# Fitting a nanobody to a pentapeptide repeat protein

How does a binder grip a surface where greasy side chains sit among charges of both signs? This site on a pentapeptide repeat-containing protein from an unclassified Mesorhizobium poses that problem across a helix and its neighboring loops.

Target: MADEIDLELVRSGAKDLSRTDLRHADLTGRDFSGADFSGAKLDRIRAKDANLSGANLSSASIVGADFFHANLTAAILPSVMVAVKITPT

Starting nanobody: QVQLVETGGGLVQAGGSLRLSCAASGRTSDLIIMAWFRQAPGTEREFVALISVDLRPIYADSVKGRFVISRDNDKNMAYLQMNSLKSEDTAIYYCGAVSANGRASYGPDGKFAYWGQGTQVTVSS

The two are predicted to dock like this:
């Protein structure tokens, strides 16, 4: 489950979200352009329609994450992706 | 480029009250979170309360109902009203802050970019 302080970092517009625990968070439609999610726990997030352009997801865990209709242009994705929903390009 | 100064610490009897203040100066226009942490001797720094620029507070379970955090965005001040103080509240209290484009701290204090030097609160029985 997501860390309460880390959720407030998101709600308040932080761009450095490295190593945050946001598992199961609803991030639908949020703007994370250029954000640093390196090493973050993002399993089972709902990120439909989110803007992740240029975001750094290296070493993040995204098991079961939902990126349907998310903008992933120029994002750095982790090498292991299991049960991830992504809109085909 | 942001400096934080805590005031209001002191000695108080159990059951008493204190109000801590944190003044931010420097490049303060994008401070999205201000927070209070505390550290007793021989322990790790622990979260007490935070408040967002939108005035949404979060409290540690140990202080809920006794402490009230508030924030004045125009003055770049955060306050911690501490009521019904207990001996276990004895600690150095630190103000921390996060900016929107800030640099996170990755030490034992979590992801806060700026810290004050702390103010001592001592609760006597």
């Amino acid at each position: 489950m997501a860390d309460e302080i880390d959720l407030e970092l998101v709600r308040s517009g932080a761009k450095d979200l490295s190593r945050t625990d946001l598992r199961h968070a609803d991030l639908t439609g949020r703007d994370f352009s250029g954000a640093d999610f390196s090493g973050a726990k993002l399993d089972r997030i709902r990120a439909k329609d989110a803007n992740l352009s240029g975001a750094n997801l290296s070493s993040a865990s995204i098991v079961g994450a939902d990126f349907f209709h998310a903008n992933l242009t120029a994002a750095i994705l982790p090498s292991v992706m299991v049960a991830v929903k992504i809109t085909p390009t | 480029q942001v400096q934080l100064v805590e005031t209001g610490g002191g000695l108080v009897q159990a059951g008493g009250s204190l109000r801590l203040s944190c003044a931010a100066s420097g490049r303060t226009s994008d401070l999205i979170i201000m927070a209070w942490f505390r550290q007793a001797p021989g322990t790790e720094r622990e979260f007490v309360a935070l408040i967002s620029v939108d005035l949404r507070p979060i409290y540690a379970d140990s202080v809920k109902g006794r402490f009230v955090i508030s924030r004045d965005n125009d003055k770049n001040m955060a306050y911690l009203q501490m009521n019904s103080l207990k001996s276990e509240d004895t600690a150095i209290y630190y103000c921390g802050a996060v900016s929107a484009n800030g640099r996170a701290s990755y030490g034992p204090d979590g992801k806060f970019a700026y810290w004050g030097q702390g103010t001592q609160v001592t609760v006597s029985s």

Numbering runs sequentially along each chain, without an antibody scheme. All structures and outcomes here are computed, not measured. Each variant is built on the current lead and compared with it.

1. Problem: Ser52 in the binder's CDR2 grazes target Glu8 and Ser12. Is binding better after S52K, or not? Solution: It's predicted to be worse. No reliable pose emerges, but lysine may be too long to fit beside the helix.

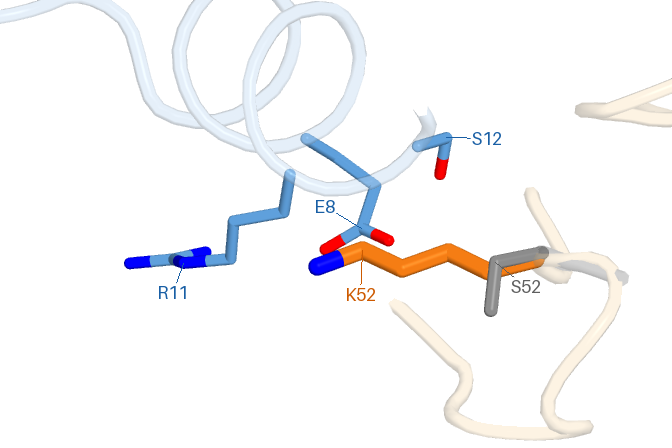
S52K overlaid on the earlier pose, old side chain gray and new orange, with target Glu8, Arg11 and Ser12 in blue. The close-ups each come from a single predicted structure, whose polar contacts are dashed; a bond that most other predictions lack is treated as absent in the text.

2. Problem: Ala100 in CDR3 hydrogen-bonds to target Lys15, backbone to backbone. A100R would impair recognition. True? Solution: Not true; predicted recognition improves, making this the current lead. Arg100 keeps the bond and also rests against target Gly13, so its longer reach probably helps.

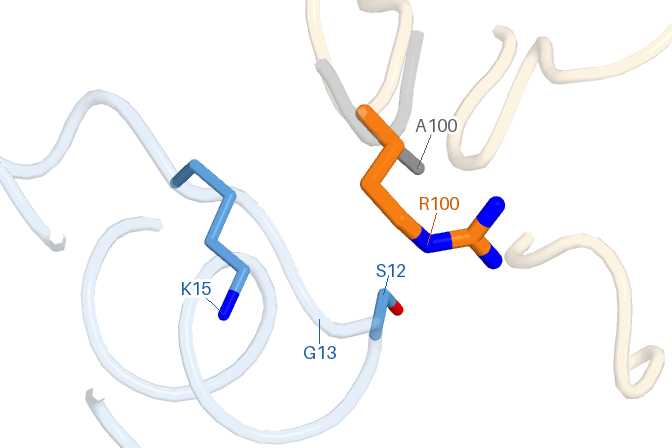
A100R with target Ser12, Gly13 and Lys15.

3. Problem: Binder Ile58 lies against target Glu4 and Glu8, Ala104 touches target Asp16, and Lys111 forms a salt bridge with target Asp6. After I58L, A104I and K111R, is binding more or less avid? Solution: More avid, the prediction suggests, and all three carry forward. Leu58 meets target Glu4 and Ile5, while Ile104 adds a backbone hydrogen bond to Asp16. Arg111 pairs with target Asp3 and Asp6 and covers Ile5 and Leu9. Arginine's broad charged tip plausibly suits neighboring acids, though no mutation can take sole credit.

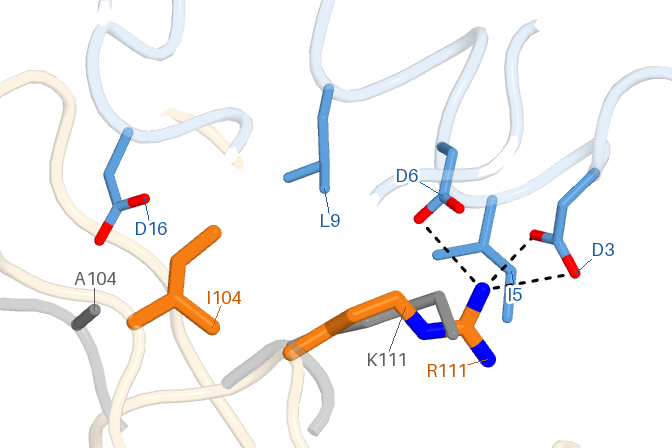
K111R and A104I with target Asp3, Ile5, Asp6, Leu9 and Asp16.

4. Problem: Asn101 in CDR3 brushes target Lys15. Does N101F improve binding, or not? Solution: Predicted binding is about unchanged, so the current lead stays. The ring settles against Lys15, apparently for little gain.

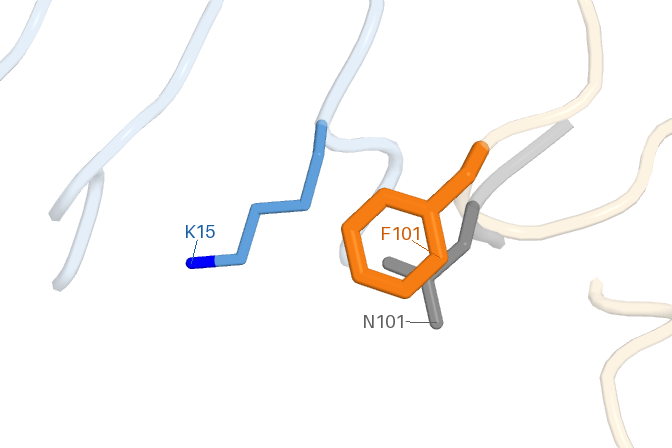
N101F with target Lys15.

5. Problem: In CDR3, Gly102 skims target Asp16 and Tyr106 skims target Arg19. G102S with Y106P would impair recognition. True? Solution: No, modelled recognition improves, and both are kept. Their own contacts remain faint, but binder Arg100 now leans on target Lys15, and Ile104 on target Leu17. Losing glycine and gaining proline may steady the loop.

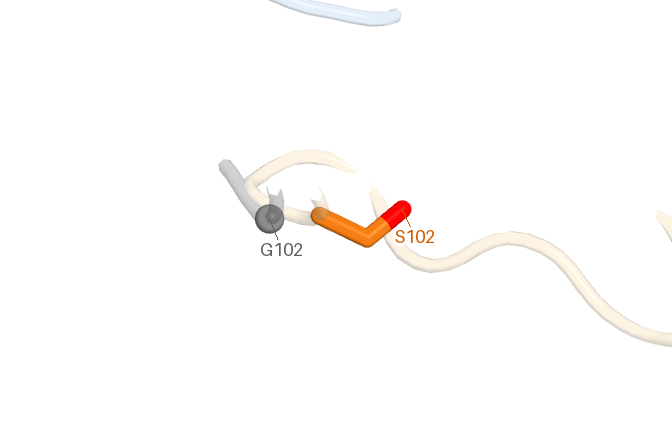
G102S, with no target residue close enough to draw.

6. Problem: Ser99 in CDR3 has no lasting target contact. After S99G, does the nanobody bind more or less avidly? Solution: Less avidly, by prediction. Binder Pro106 gains contact with target Arg19, but Arg111 loses target Asp3 and Phe112 loses target Ile5. Gly99 makes no steady contact either, suggesting an indirect effect on this version of the loop.

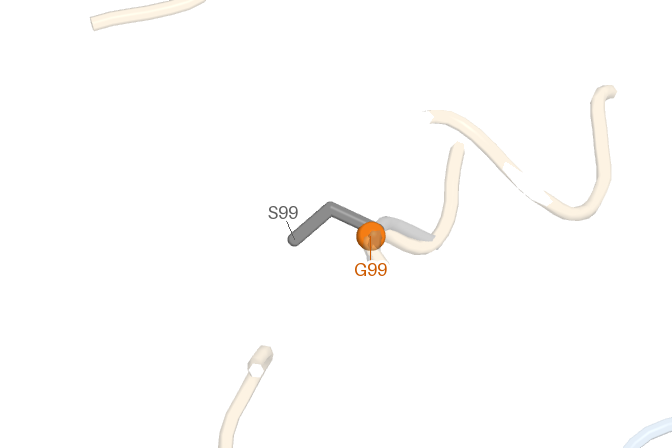
S99G, with no target residue near enough to show.

7. Problem: Leu55 in CDR2 has no steady partner, and Ser105 in CDR3 grazes target Arg19. Is binding better after L55G and S105G? Solution: No, it's computed to be worse. Contacts at both positions are unchanged, yet binder Phe112 slips off target Ile5. Added flexibility might be responsible, but neither glycine can be singled out.

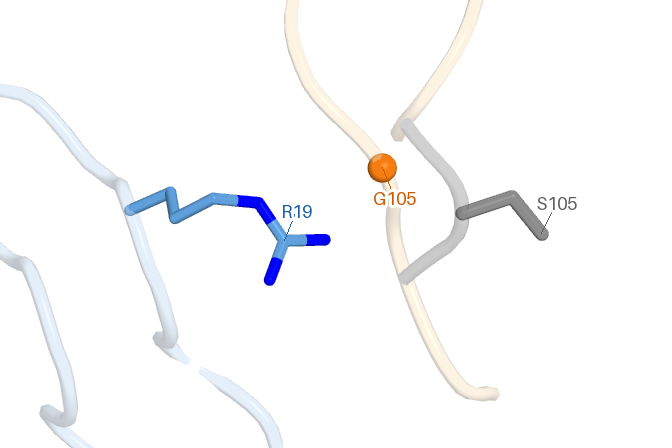
S105G with target Arg19.

8. Problem: Binder Leu50 touches target Ile5 and Glu8, and Phe112 shares Ile5. Binder Arg103 forms salt bridges with target Asp16 and Asp36, while Ser105 brushes target Arg19. L50W, R103E, S105W and F112W would impair recognition. True? Solution: True, predicted recognition suffers badly. Without a dependable pose the cause is uncertain, but tryptophans could crowd the interface, and the aspartates could repel Glu103.

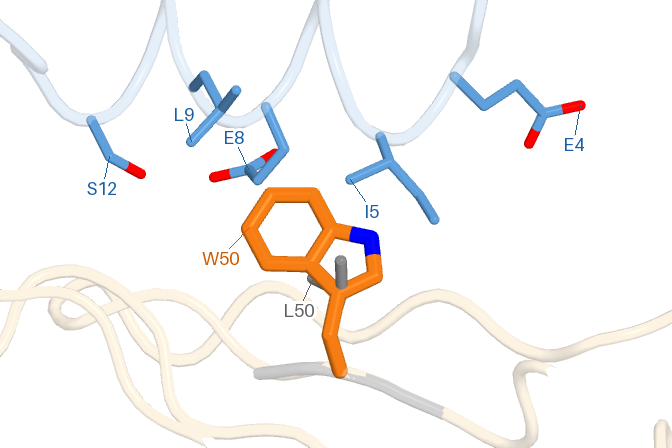
L50W overlaid on the earlier pose, with target Glu4, Ile5, Glu8, Leu9 and Ser12.

9. Problem: Binder Asn101 still only skims target Lys15. After N101Y, is binding more or less avid? Solution: Apparently neither; modelled binding holds level, and the mutation is left out. Tyr101, Arg56 and Pro106 gain contact with target Lys15, Arg11 and Arg19, respectively. Binder Val98 loses target Leu9 and Arg111 loses target Asp3, perhaps cancelling the gains.

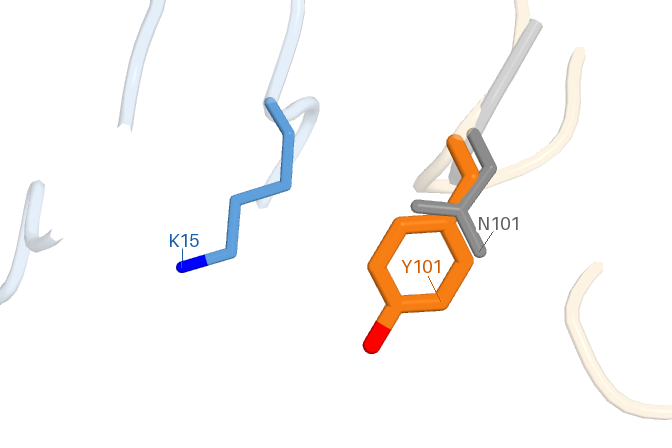
N101Y with target Lys15.

10. Problem: Binder Arg56 pairs with target Glu8, and Arg100 holds target Lys15. Binder Ile104 touches target Asp16 and Leu17, with backbone hydrogen bonds to Asp16 and Arg19. Is binding better after R56K, R100L and I104V? Solution: No, it's predicted to be far worse. Lys56 loses the salt bridge and sits near the target's similarly charged Arg11. Val104 gives up Leu17 and Arg19, while Leu100 keeps its backbone bond. These losses seem to outweigh new bonds from binder Ser52 and Asp54 to Arg11.

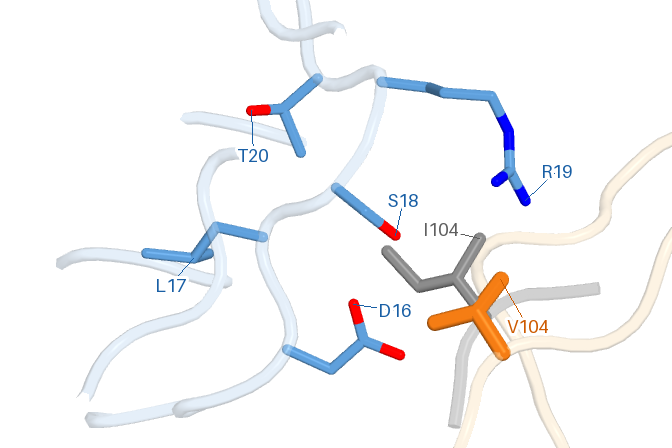
I104V with target Asp16 through Thr20.

11. Problem: Binder Arg56 pairs with target Glu8, and Arg111 with target Asp3 and Asp6. Binder Phe112 touches target Ile5, and Ser105 grazes target Arg19. R56Q, S105N, R111N and F112S would impair recognition. True? Solution: True, a large loss is expected. No trustworthy pose results. Removing positive charges and an aromatic ring probably strips away both charge pairing and hydrophobic cover along the helix.

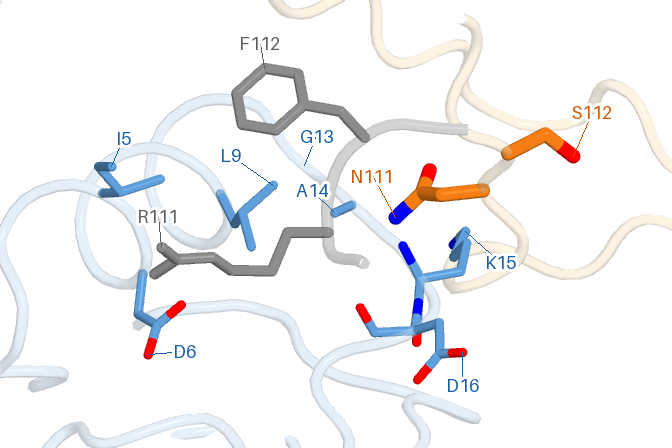
R111N and F112S overlaid on the earlier pose, with target residues including Ile5, Asp6 and Leu9.

12. Problem: Binder Leu58 rests on target Glu4 and Ile5, Ser102 brushes target Asp16, and Arg111 spans target Asp3, Ile5, Asp6 and Leu9. After L58Q, S102N and R111Y, is binding more or less avid? Solution: Much less avid, as modelled. The pose is unresolved, but tyrosine cannot replace arginine's salt bridges, and polar glutamine may suit Ile5 poorly.

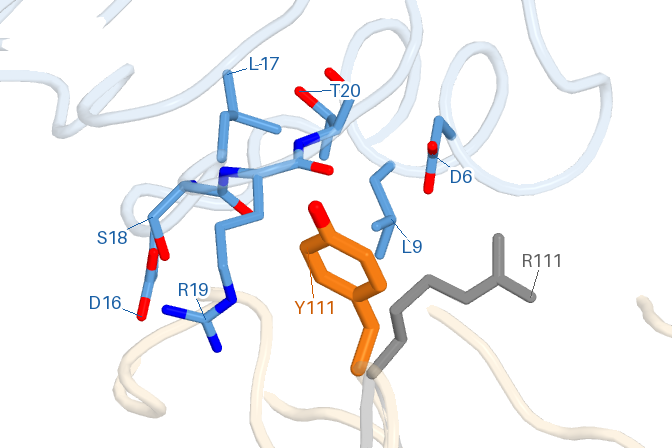
R111Y overlaid on the earlier pose, with target Asp6, Leu9 and Asp16 through Thr20.

13. Problem: Binder Pro57 and Asp109 lack steady contacts, while Asn101 and Ser105 skim target Lys15 and Arg19, respectively. Is binding better after P57T, N101Y, S105G and D109V? Solution: Better, yes, by prediction, and all four join the current lead. Tyr101 lies against Lys15. Binder Arg56 presses on target Glu8 and hydrogen-bonds to Ser12, while Arg111 bonds to the backbone of target Arg19. In exchange, binder Val98 and Arg100 lose some packing, and Arg111 releases target Asp3. Since N101Y alone is neutral, the gain probably needs at least one companion mutation, perhaps to reshape the loops.

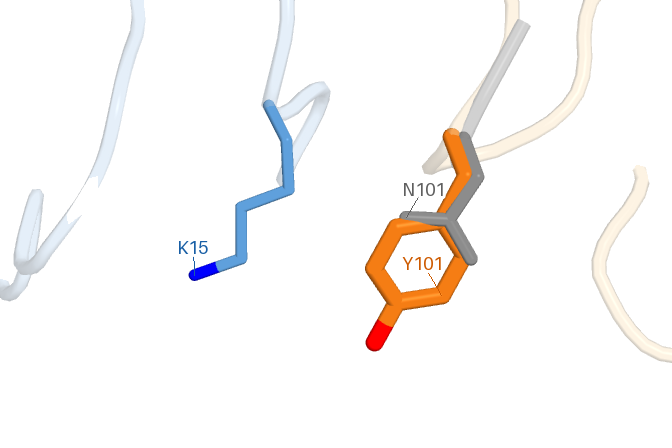
N101Y beside target Lys15.

14. Problem: Val53 and Leu55 in CDR2 make no consistent target contact. V53Y with L55G would impair recognition. True? Solution: Not true; computed recognition stays steady, and the current lead stands. Neither replacement engages the target, which likely explains the tolerance.

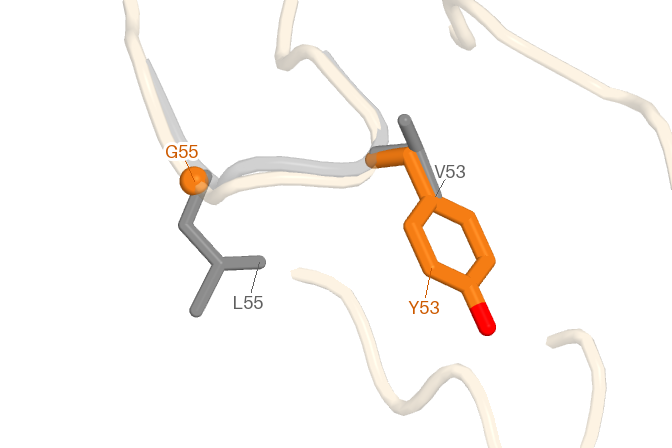
V53Y and L55G, with no target residue close enough to draw.

15. Problem: Binder Leu55 has no regular target partner. After L55G alone, is binding more or less avid? Solution: Neither, the prediction suggests, so leucine stays. Glycine finds no partner either, and this side chain appears dispensable here.

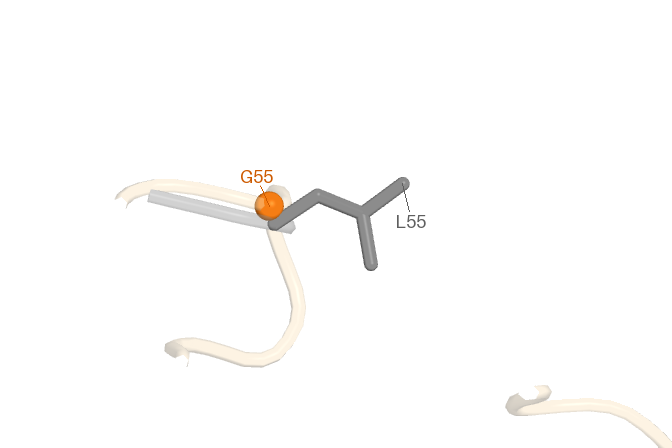
L55G, with no target residue near enough to show.

16. Problem: Ile33 in CDR1 nestles against target Glu8, Leu9 and Ser12. Binder Leu58 and Phe112 touch target Ile5, and Arg100 bonds to target Lys15. Is binding better after I33Q, L58R, R100T and F112Y? Solution: No, predicted binding is much worse. Thr100 and Tyr112 preserve their contacts, but Gln33 scarcely reaches the helix, and binder Ser52 and Arg56 lose contacts there. Arg58 gains salt bridges with target Glu4 and Glu8, yet leaves Ile5 and approaches the target's positive Arg11. The new charge pairs apparently cannot repay the lost packing.

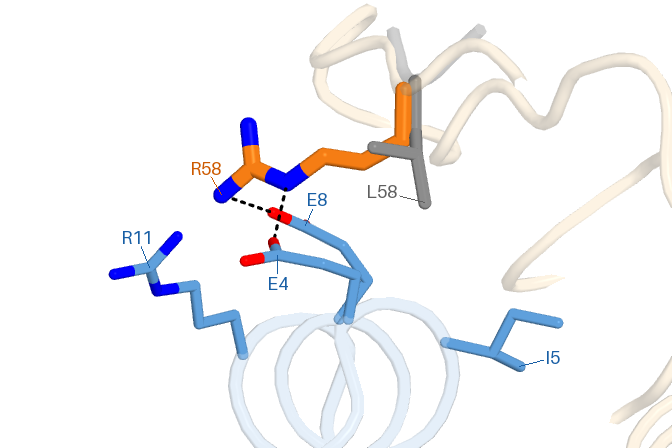
L58R with target Glu4, Ile5, Glu8 and Arg11.

17. Problem: Binder Ser99 still lacks a steady target contact. S99G would impair recognition by the current lead. True? Solution: Not true; modelled recognition is about the same, and serine stays. Gly99 gains no contact. The same mutation is unfavorable in variant 6, so its effect seems to depend on the surrounding sequence.

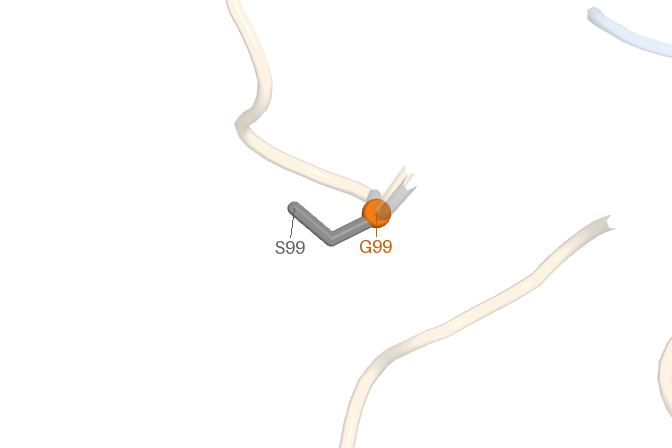
S99G, with no target residue within drawing range.

The best design is variant 13, with a confidently modelled interface and far better predicted binding than the start. It carries P57T, I58L, A100R, N101Y, G102S, A104I, S105G, Y106P, D109V and K111R.

Final nanobody: QVQLVETGGGLVQAGGSLRLSCAASGRTSDLIIMAWFRQAPGTEREFVALISVDLRTLYADSVKGRFVISRDNDKNMAYLQMNSLKSEDTAIYYCGAVSRYSRIGPGPVGRFAYWGQGTQVTVSS

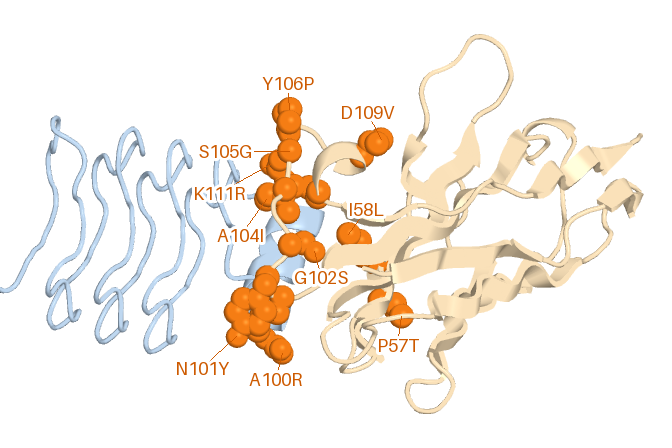
The final complex, target pale blue and binder pale orange, with side chains that differ from the start as orange spheres.

What does this target want? Along its helix, the predictions favor hydrophobic cover: binder Phe47, Leu50, Leu58 and Phe112 around target Ile5, with binder Ile32 and Ile33 near target Ser12. They also favor arginines facing acids, with binder Arg56 at target Glu8, Arg111 at target Asp6, and Arg103 at target Asp16 and Asp36. Along the target's loop, they favor backbone hydrogen bonds from binder positions 100 and 104, occupied by arginine and isoleucine.

The predictions argue against lysine at binder position 52. Less directly, because those mutations come in groups, they discourage removing the charge-paired arginines, making the helix contacts polar or oversized, and bringing new positive charge near target Arg11. Loop positions with little contact can still matter, so mutations there are best judged in the sequence that will carry them.